Nanobody mutations against ribosomal protein uL24

The surface that the nanobody covered on large ribosomal subunit protein uL24 was a patch of strands and adjoining loops, with hydrophobic side chains set among polar and charged ones. No affinity was measured, and every structure and outcome described here is a computed prediction.

Target sequence: MAKGLRIKRDDTVKVITGKDRGKTGRVLRVDPGRRRVFVEGLNMRKRHERPQQVPGTQRGSEVGGVVESEGPIHVSNVMLLDPNSGEPSRVGVRREDGRRVRVARRSGEKID

Starting nanobody sequence: QVQLQESGGGLVQAGGSLRLSCAASGNISGADYMGWYRQAPGKEREFVAGIYSGGHTNYADSVKGRFTISRDNAKNTVYLQMNSLKPEDTAVYYCAVKFWSPVNPEATDSYWGQGTQVTVSS

Here is the predicted structure of the unmutated complex.
Amino acid sequence: MAKGLRIKRDDTVKVITGKDRGKTGRVLRVDPGRRRVFVEGLNMRKRHERPQQVPGTQRGSEVGGVVESEGPIHVSNVMLLDPNSGEPSRVGVRREDGRRVRVARRSGEKID
Amino acid sequence: QVQLQESGGGLVQAGGSLRLSCAASGNISGADYMGWYRQAPGKEREFVAGIYSGGHTNYADSVKGRFTISRDNAKNTVYLQMNSLKPEDTAVYYCAVKFWSPVNPEATDSYWGQGTQVTVSS
Repeated sequence: MAKGLRIKRDDTVKVITGKDRGKTGRVLRVDPGRRRVFVEGLNMRKRHERPQQVPGTQRGSEVGGVVESEGPIHVSNVMLLDPNSGEPSRVGVRREDGRRVRVARRSGEKID
Repeated sequence: QVQLQESGGGLVQAGGSLRLSCAASGNISGADYMGWYRQAPGKEREFVAGIYSGGHTNYADSVKGRFTISRDNAKNTVYLQMNSLKPEDTAVYYCAVKFWSPVNPEATDSYWGQGTQVTVSS
């Protein structure tokens, strides 16, 4: 892939299909290679960190617990919420002064 | 249908505070988005603050740290607390409430108030 995702960290998105459909949140990070985004509070996953024994041969204090974090959501399952209107929009790219800027395709207005 | 009525505007000295209210004639607890916008004479309407149904908020850079948007579903009202007001905040302030279509992901029903004047004197 020659370019990254059109959805960026700190965008607000709406989940448009699948699990969490209809919910919104802020993008915490993106994974361009897998075309995934991680959205605050959505697709929550629990992981058990295994208790670790203190060095030695006997059982010692154990440290572990349940860790909750946002799981990945494929970029095709989300849509940008235009920061100027709060409305869902697909993301386009336009050239301004030789630079590429993101625009909300619905309004034509810059997002960045 | 939803009808919106803004209130709380007026004249205030720089550094002062105002709290705008937007009362709705219909139930807005199901709204996907509520926002405040403003328009100064001779300028385009600009975004001020928004709140989504999940509770997260977004603010224009010019008001971050000074303005706070909130909602009270029991009173069917959305608020804008405006602190540390500046003459540049002088404008007509509009509230908007928006509902997204369950079947067309790009469709939105939007409702707007008639606006309330805020004037900040130096």

Residues are numbered sequentially along each chain, without an antibody numbering scheme. Mutations were always in the binder, and each mutant was compared with its parent, the best design up to that point.

The first mutant, Tyr33→Arg in CDR1, had much weaker predicted binding. The tyrosine had rested against target Ser85 and Gly86, whereas the model could not place the arginine mutant reliably. A flat ring probably suited this stretch of small residues better than a flexible, charged chain.

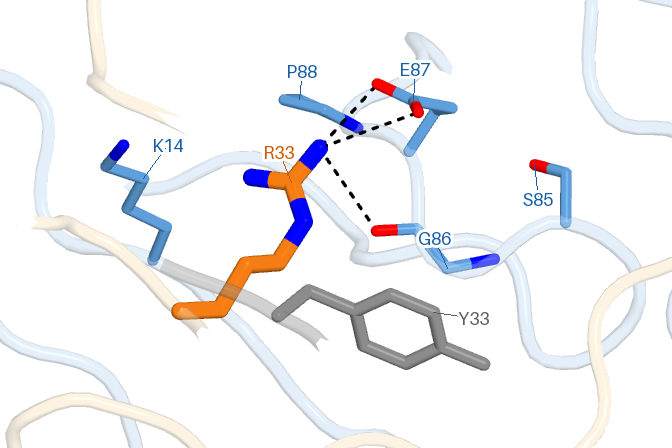
Tyr33→Arg with target Lys14 and Ser85 to Pro88, showing the old side chain in gray, the new one in orange and target residues in blue. In every panel, a dashed line is a polar contact in that particular model; the discussion ignores those that don't recur across predictions.

Gly54→Gln with Pro105→Ser was predicted to be tolerated, with no clear gain, and the parent was retained. In CDR2, the glycine had only grazed target Thr24, and glutamine formed a hydrogen bond to it. In CDR3, serine kept the proline's contact with target Ile16 but lost that with Met79. The changes may have offset each other, or both may have mattered little.

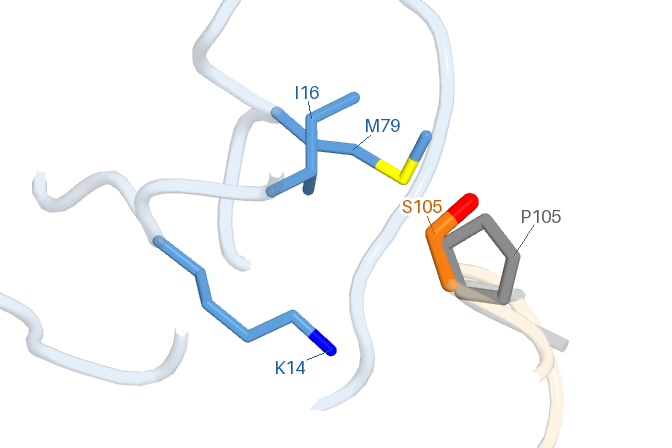
Pro105→Ser with target Lys14, Ile16 and Met79.

Combining Tyr52→Met, Lys98→Ser and Ser110→Asp made the nanobody far less likely to bind, by the model. Tyr52 had covered target Thr12, Leu81 and Gly86. Lys98 had made a salt bridge to target Glu87 and a hydrogen bond to the Ser85 backbone, and binder Ser110 had also hydrogen-bonded to Glu87. No dependable complex emerged. Removing a positive charge and adding a negative one beside a glutamate was plausibly unfavorable, but the mutations' effects could not be separated.

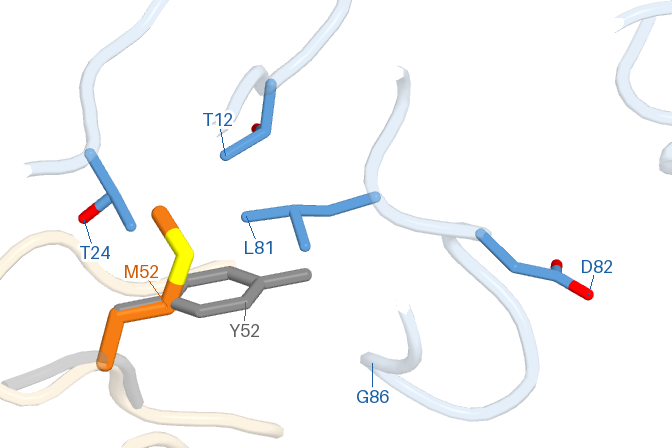
Tyr52→Met, laid onto the parent's pose, with target Thr12, Thr24, Leu81, Asp82 and Gly86.

Lys98→His on its own was predicted to be severely damaging, leaving the binding mode uncertain. Histidine is shorter than lysine and mostly uncharged at neutral pH, so it probably could not maintain the links to target Glu87 and Ser85.

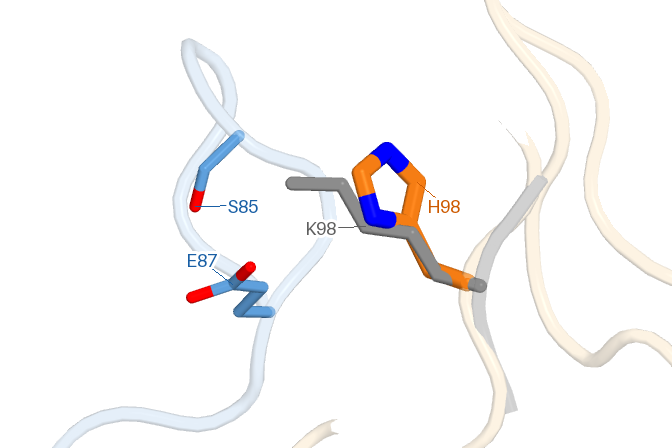
Lys98→His, laid onto the parent's pose, with target Ser85 and Glu87.

With Tyr33→Gly and Gly54→Arg, predicted binding was much weaker, and the model settled on no convincing arrangement. Glycine removed the ring that had met target Ser85 and Gly86, while arginine added bulk and charge near Thr24. Losing the ring might have been enough, given the earlier result at position 33.

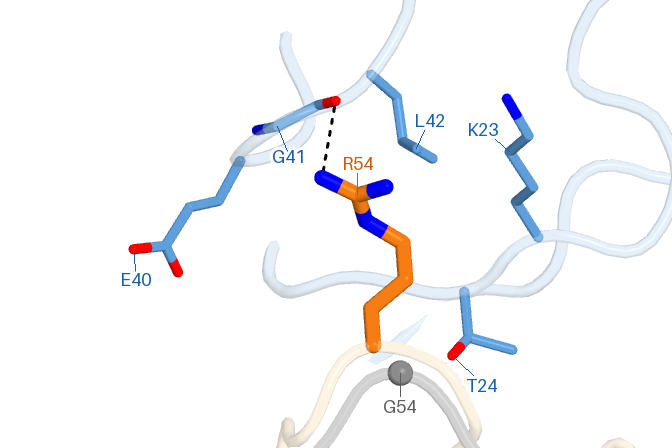
Gly54→Arg with target Lys23, Thr24, Glu40, Gly41 and Leu42.

The mutant carrying Asn58→Ser, Pro105→Leu and Ala107→Arg was less likely to bind, by the model. Leucine still touched target Ile16 and Met79, and positions 58 and 107 remained marginal to target Pro83 and Arg106, respectively. Binder Thr108 even gained a hydrogen bond to target Arg106. These contacts did not explain the decline.

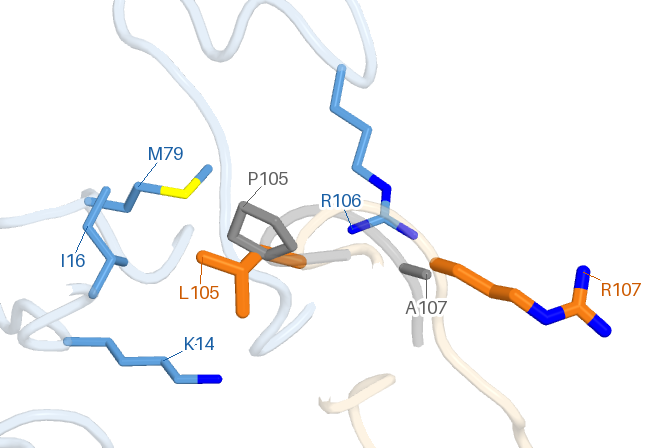
Pro105→Leu and Ala107→Arg with target Lys14, Ile16, Met79 and Arg106.

Gly54→Ile, Pro102→Gly and Thr108→Lys together were predicted to be highly damaging. In the parent, Gly54 had skimmed target Thr24, the Pro102 backbone had hydrogen-bonded to target Arg21, and Thr108 had leaned on target Glu87. The mutant could not be positioned with confidence. Glycine may have loosened CDR3, or either larger side chain may have fitted poorly.

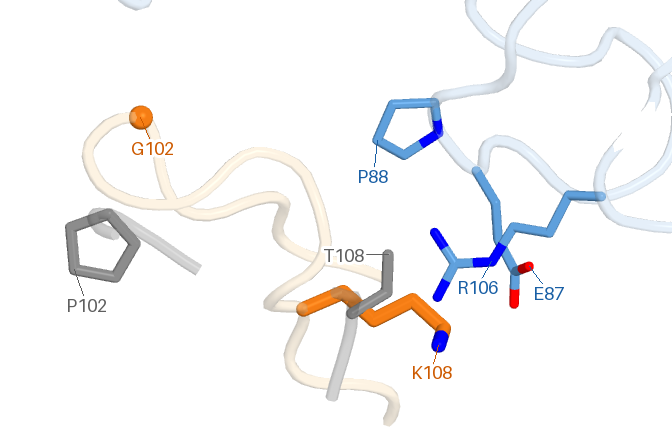
Thr108→Lys and Pro102→Gly with target Glu87, Pro88 and Arg106.

Predicted binding was also far weaker for Tyr52→Leu with Trp100→Ile, which yielded no trustworthy complex. Tyr52 had lain over target Thr12, Leu81 and Gly86, and Trp100 over Lys14, Thr24, Leu81 and Pro88. Both replacements were hydrophobic, which suggested that at least one site needed the breadth or shape of an aromatic ring.

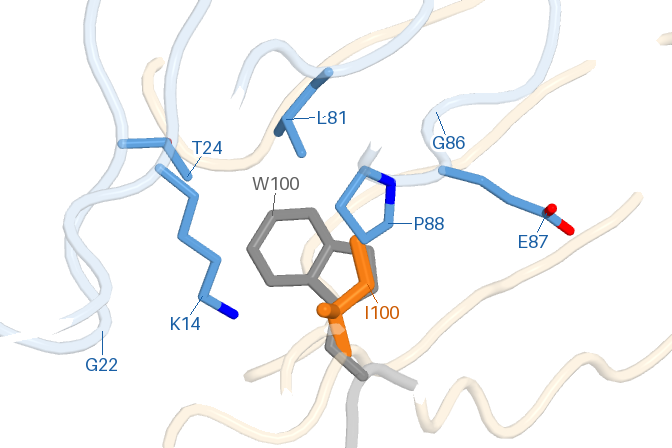
Trp100→Ile with target Lys14, Gly22, Thr24, Leu81, Gly86, Glu87 and Pro88.

His56→Val, Pro102→Leu and Glu106→Ile were jointly predicted to be advantageous, and this mutant became the parent. Valine kept the contact with target Gly25. Leucine lay against target Arg21 and Gly22, in place of the proline's backbone hydrogen bond. Isoleucine gave up the salt bridge to target Arg90 but retained the Met79 contact and the backbone hydrogen bond to target Arg106.

Elsewhere, binder Asn58 and Thr108 gained hydrogen bonds to target Thr12 and Arg106, respectively, and binder Trp100 exchanged contact with Thr24 for Glu87. Better nonpolar packing may have outweighed the lost salt bridge, although no single mutation could be credited.

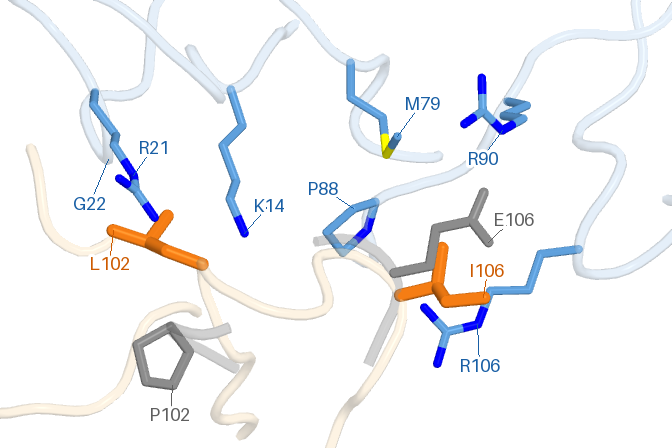
Glu106→Ile and Pro102→Leu with target Lys14, Arg21, Gly22, Met79, Pro88, Arg90 and Arg106.

On this parent, Tyr33→Pro with Thr108→Glu was much less likely to bind, by the model, and its placement was unresolved. Proline removed the aromatic ring from target Ser85 and Gly86 and may have distorted CDR1. Glutamate replaced a threonine that had touched target Glu87 and hydrogen-bonded to Arg106, potentially bringing like charges together.

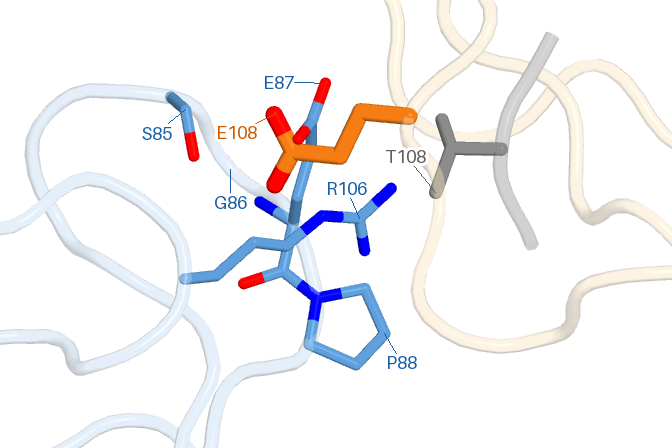
Thr108→Glu, laid onto the parent's pose, with target Ser85 to Pro88 and Arg106.

The single mutation Thr108→Arg was predicted to be strongly damaging. Although arginine might in principle have paired with target Glu87, no credible complex was found. Lysine and glutamate here had also appeared in much poorer mutants, so the site seemed unsuited to long side chains of either charge.

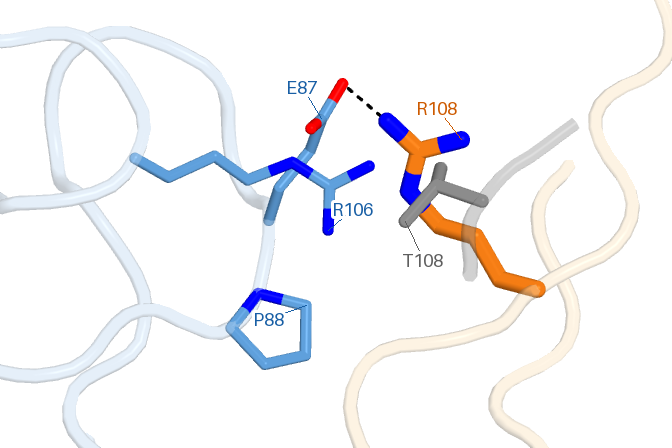
Thr108→Arg with target Glu87, Pro88 and Arg106.

Gly30→Ser with Thr108→Val gave stronger predicted binding, and both were carried forward. Position 30 made no consistent target contact before or after. Valine, shaped like threonine but lacking its hydroxyl, lost the hydrogen bond to target Arg106 and nestled against Pro88 as well as Glu87. The binder's Pro105 backbone gained a hydrogen bond to target Lys14, while the binder's Asn58 lost its bond to Thr12 and its Trp100 lost touch with Glu87. A compact nonpolar fit at 108 was a plausible explanation, though valine was never tested alone.

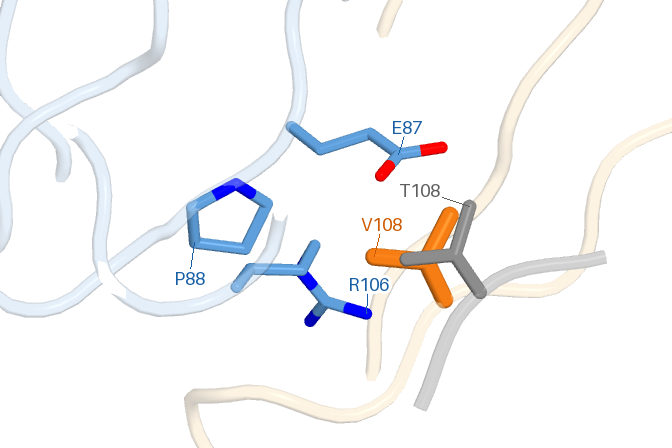
Thr108→Val with target Glu87, Pro88 and Arg106.

Trp100→Phe was more likely to bind, by the model, and became the next parent. Phenylalanine preserved the contacts with target Lys14, Leu81 and Pro88, and binder Tyr52 gained a hydrogen bond to the target's Gly86 backbone. The smaller ring may have let its neighbor settle while keeping a flat face that isoleucine had lacked.

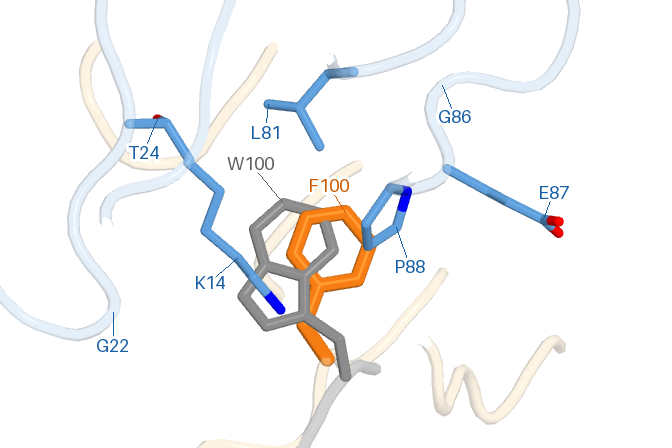
Trp100→Phe with target Lys14, Gly22, Thr24, Leu81, Gly86, Glu87 and Pro88.

Ser53→Glu left predicted binding essentially unchanged and was not kept. Serine had only brushed target Thr24, and glutamate found no lasting partner, consistent with a position at the rim of the interface.

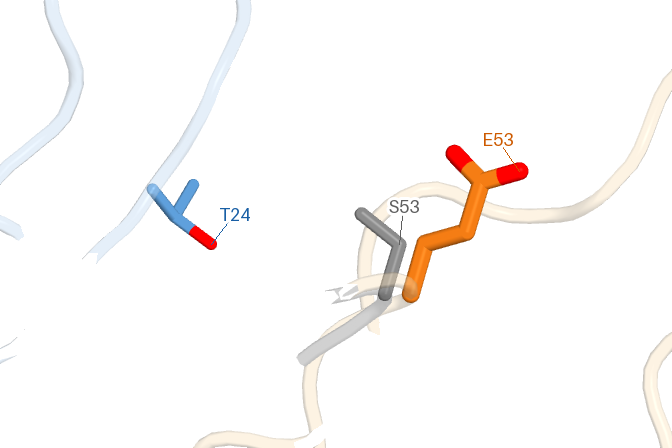
Ser53→Glu with target Thr24.

Tyr33→Met with Thr57→Leu was predicted to be damaging. Methionine scarcely reached target Gly86, on which the tyrosine had rested, while leucine preserved the backbone hydrogen bond to target Arg26. Binder Phe47 shifted from target Asn84 to Ser85 and Gly86. Binder Tyr37 lost its hydrogen bond to the Asn84 backbone, and binder Val56 lost contact with Thr12. The missing ring probably unsettled this region, though the leucine may have contributed.

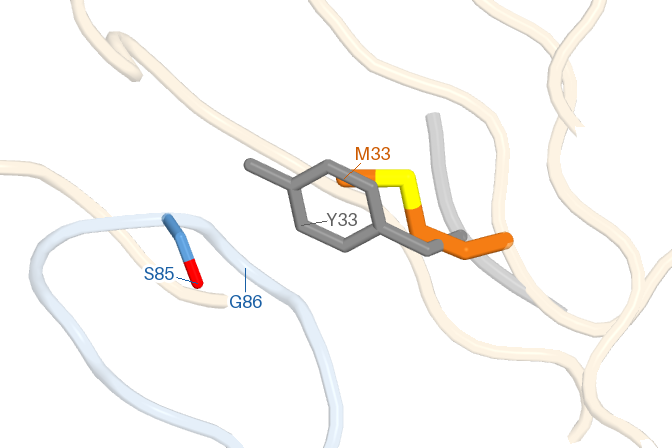
Tyr33→Met with target Ser85 and Gly86.

For Tyr52→Lys, predicted binding was far weaker and no reliable orientation was obtained. The parent's tyrosine had spanned target Thr12, Thr24, Leu81 and Gly86 and hydrogen-bonded to the Gly86 backbone. Lysine, like methionine and leucine before it, probably could not supply both that broad surface and a well-placed polar tip.

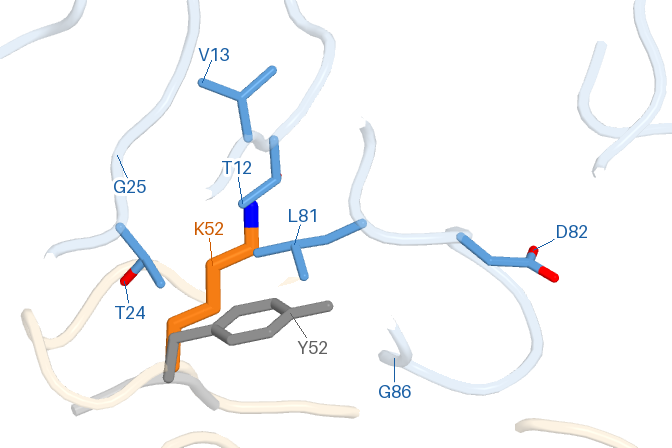
Tyr52→Lys, laid onto the parent's pose, with target Thr12, Val13, Thr24, Gly25, Leu81, Asp82 and Gly86.

The best design overall carried Gly30→Ser, His56→Val, Trp100→Phe, Pro102→Leu, Glu106→Ile and Thr108→Val. Its predicted binding was much stronger than that of the starting nanobody, and its interface was modelled with confidence.

Final nanobody sequence: QVQLQESGGGLVQAGGSLRLSCAASGNISSADYMGWYRQAPGKEREFVAGIYSGGVTNYADSVKGRFTISRDNAKNTVYLQMNSLKPEDTAVYYCAVKFFSLVNPIAVDSYWGQGTQVTVSS

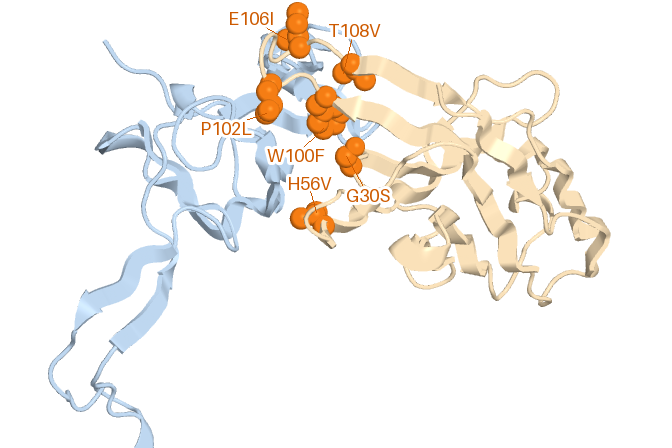
The final complex, with the target in pale blue, the binder in pale orange and side chains that differ from the start as orange spheres.

For this target, the predictions favored aromatic rings around Leu81 and Gly86, supplied by the binder's Tyr33, Tyr52 and Phe100, together with binder Lys98 to engage target Glu87 and the Ser85 backbone. Single mutations supported each of these choices. In the final model, framework Tyr37 and Phe47 also held the target loop at Asn84, while binder Thr57 and Asn58 hydrogen-bonded to target Arg26.

Around that core, the predictions favored nonpolar binder side chains, on evidence from combined mutations: Val56 against target Thr12, Gly25 and Arg26, Leu102 against Arg21, Ile106 against Met79, and compact Val108 against Glu87 and Pro88. Binder Pro105 stayed over target Ile16 and Met79, although a mutant with serine there was tolerated. The model argued against removing the rings at binder positions 33, 52 and 100, replacing Lys98, or putting a long charged side chain at 108, even with an opposite charge nearby on the target.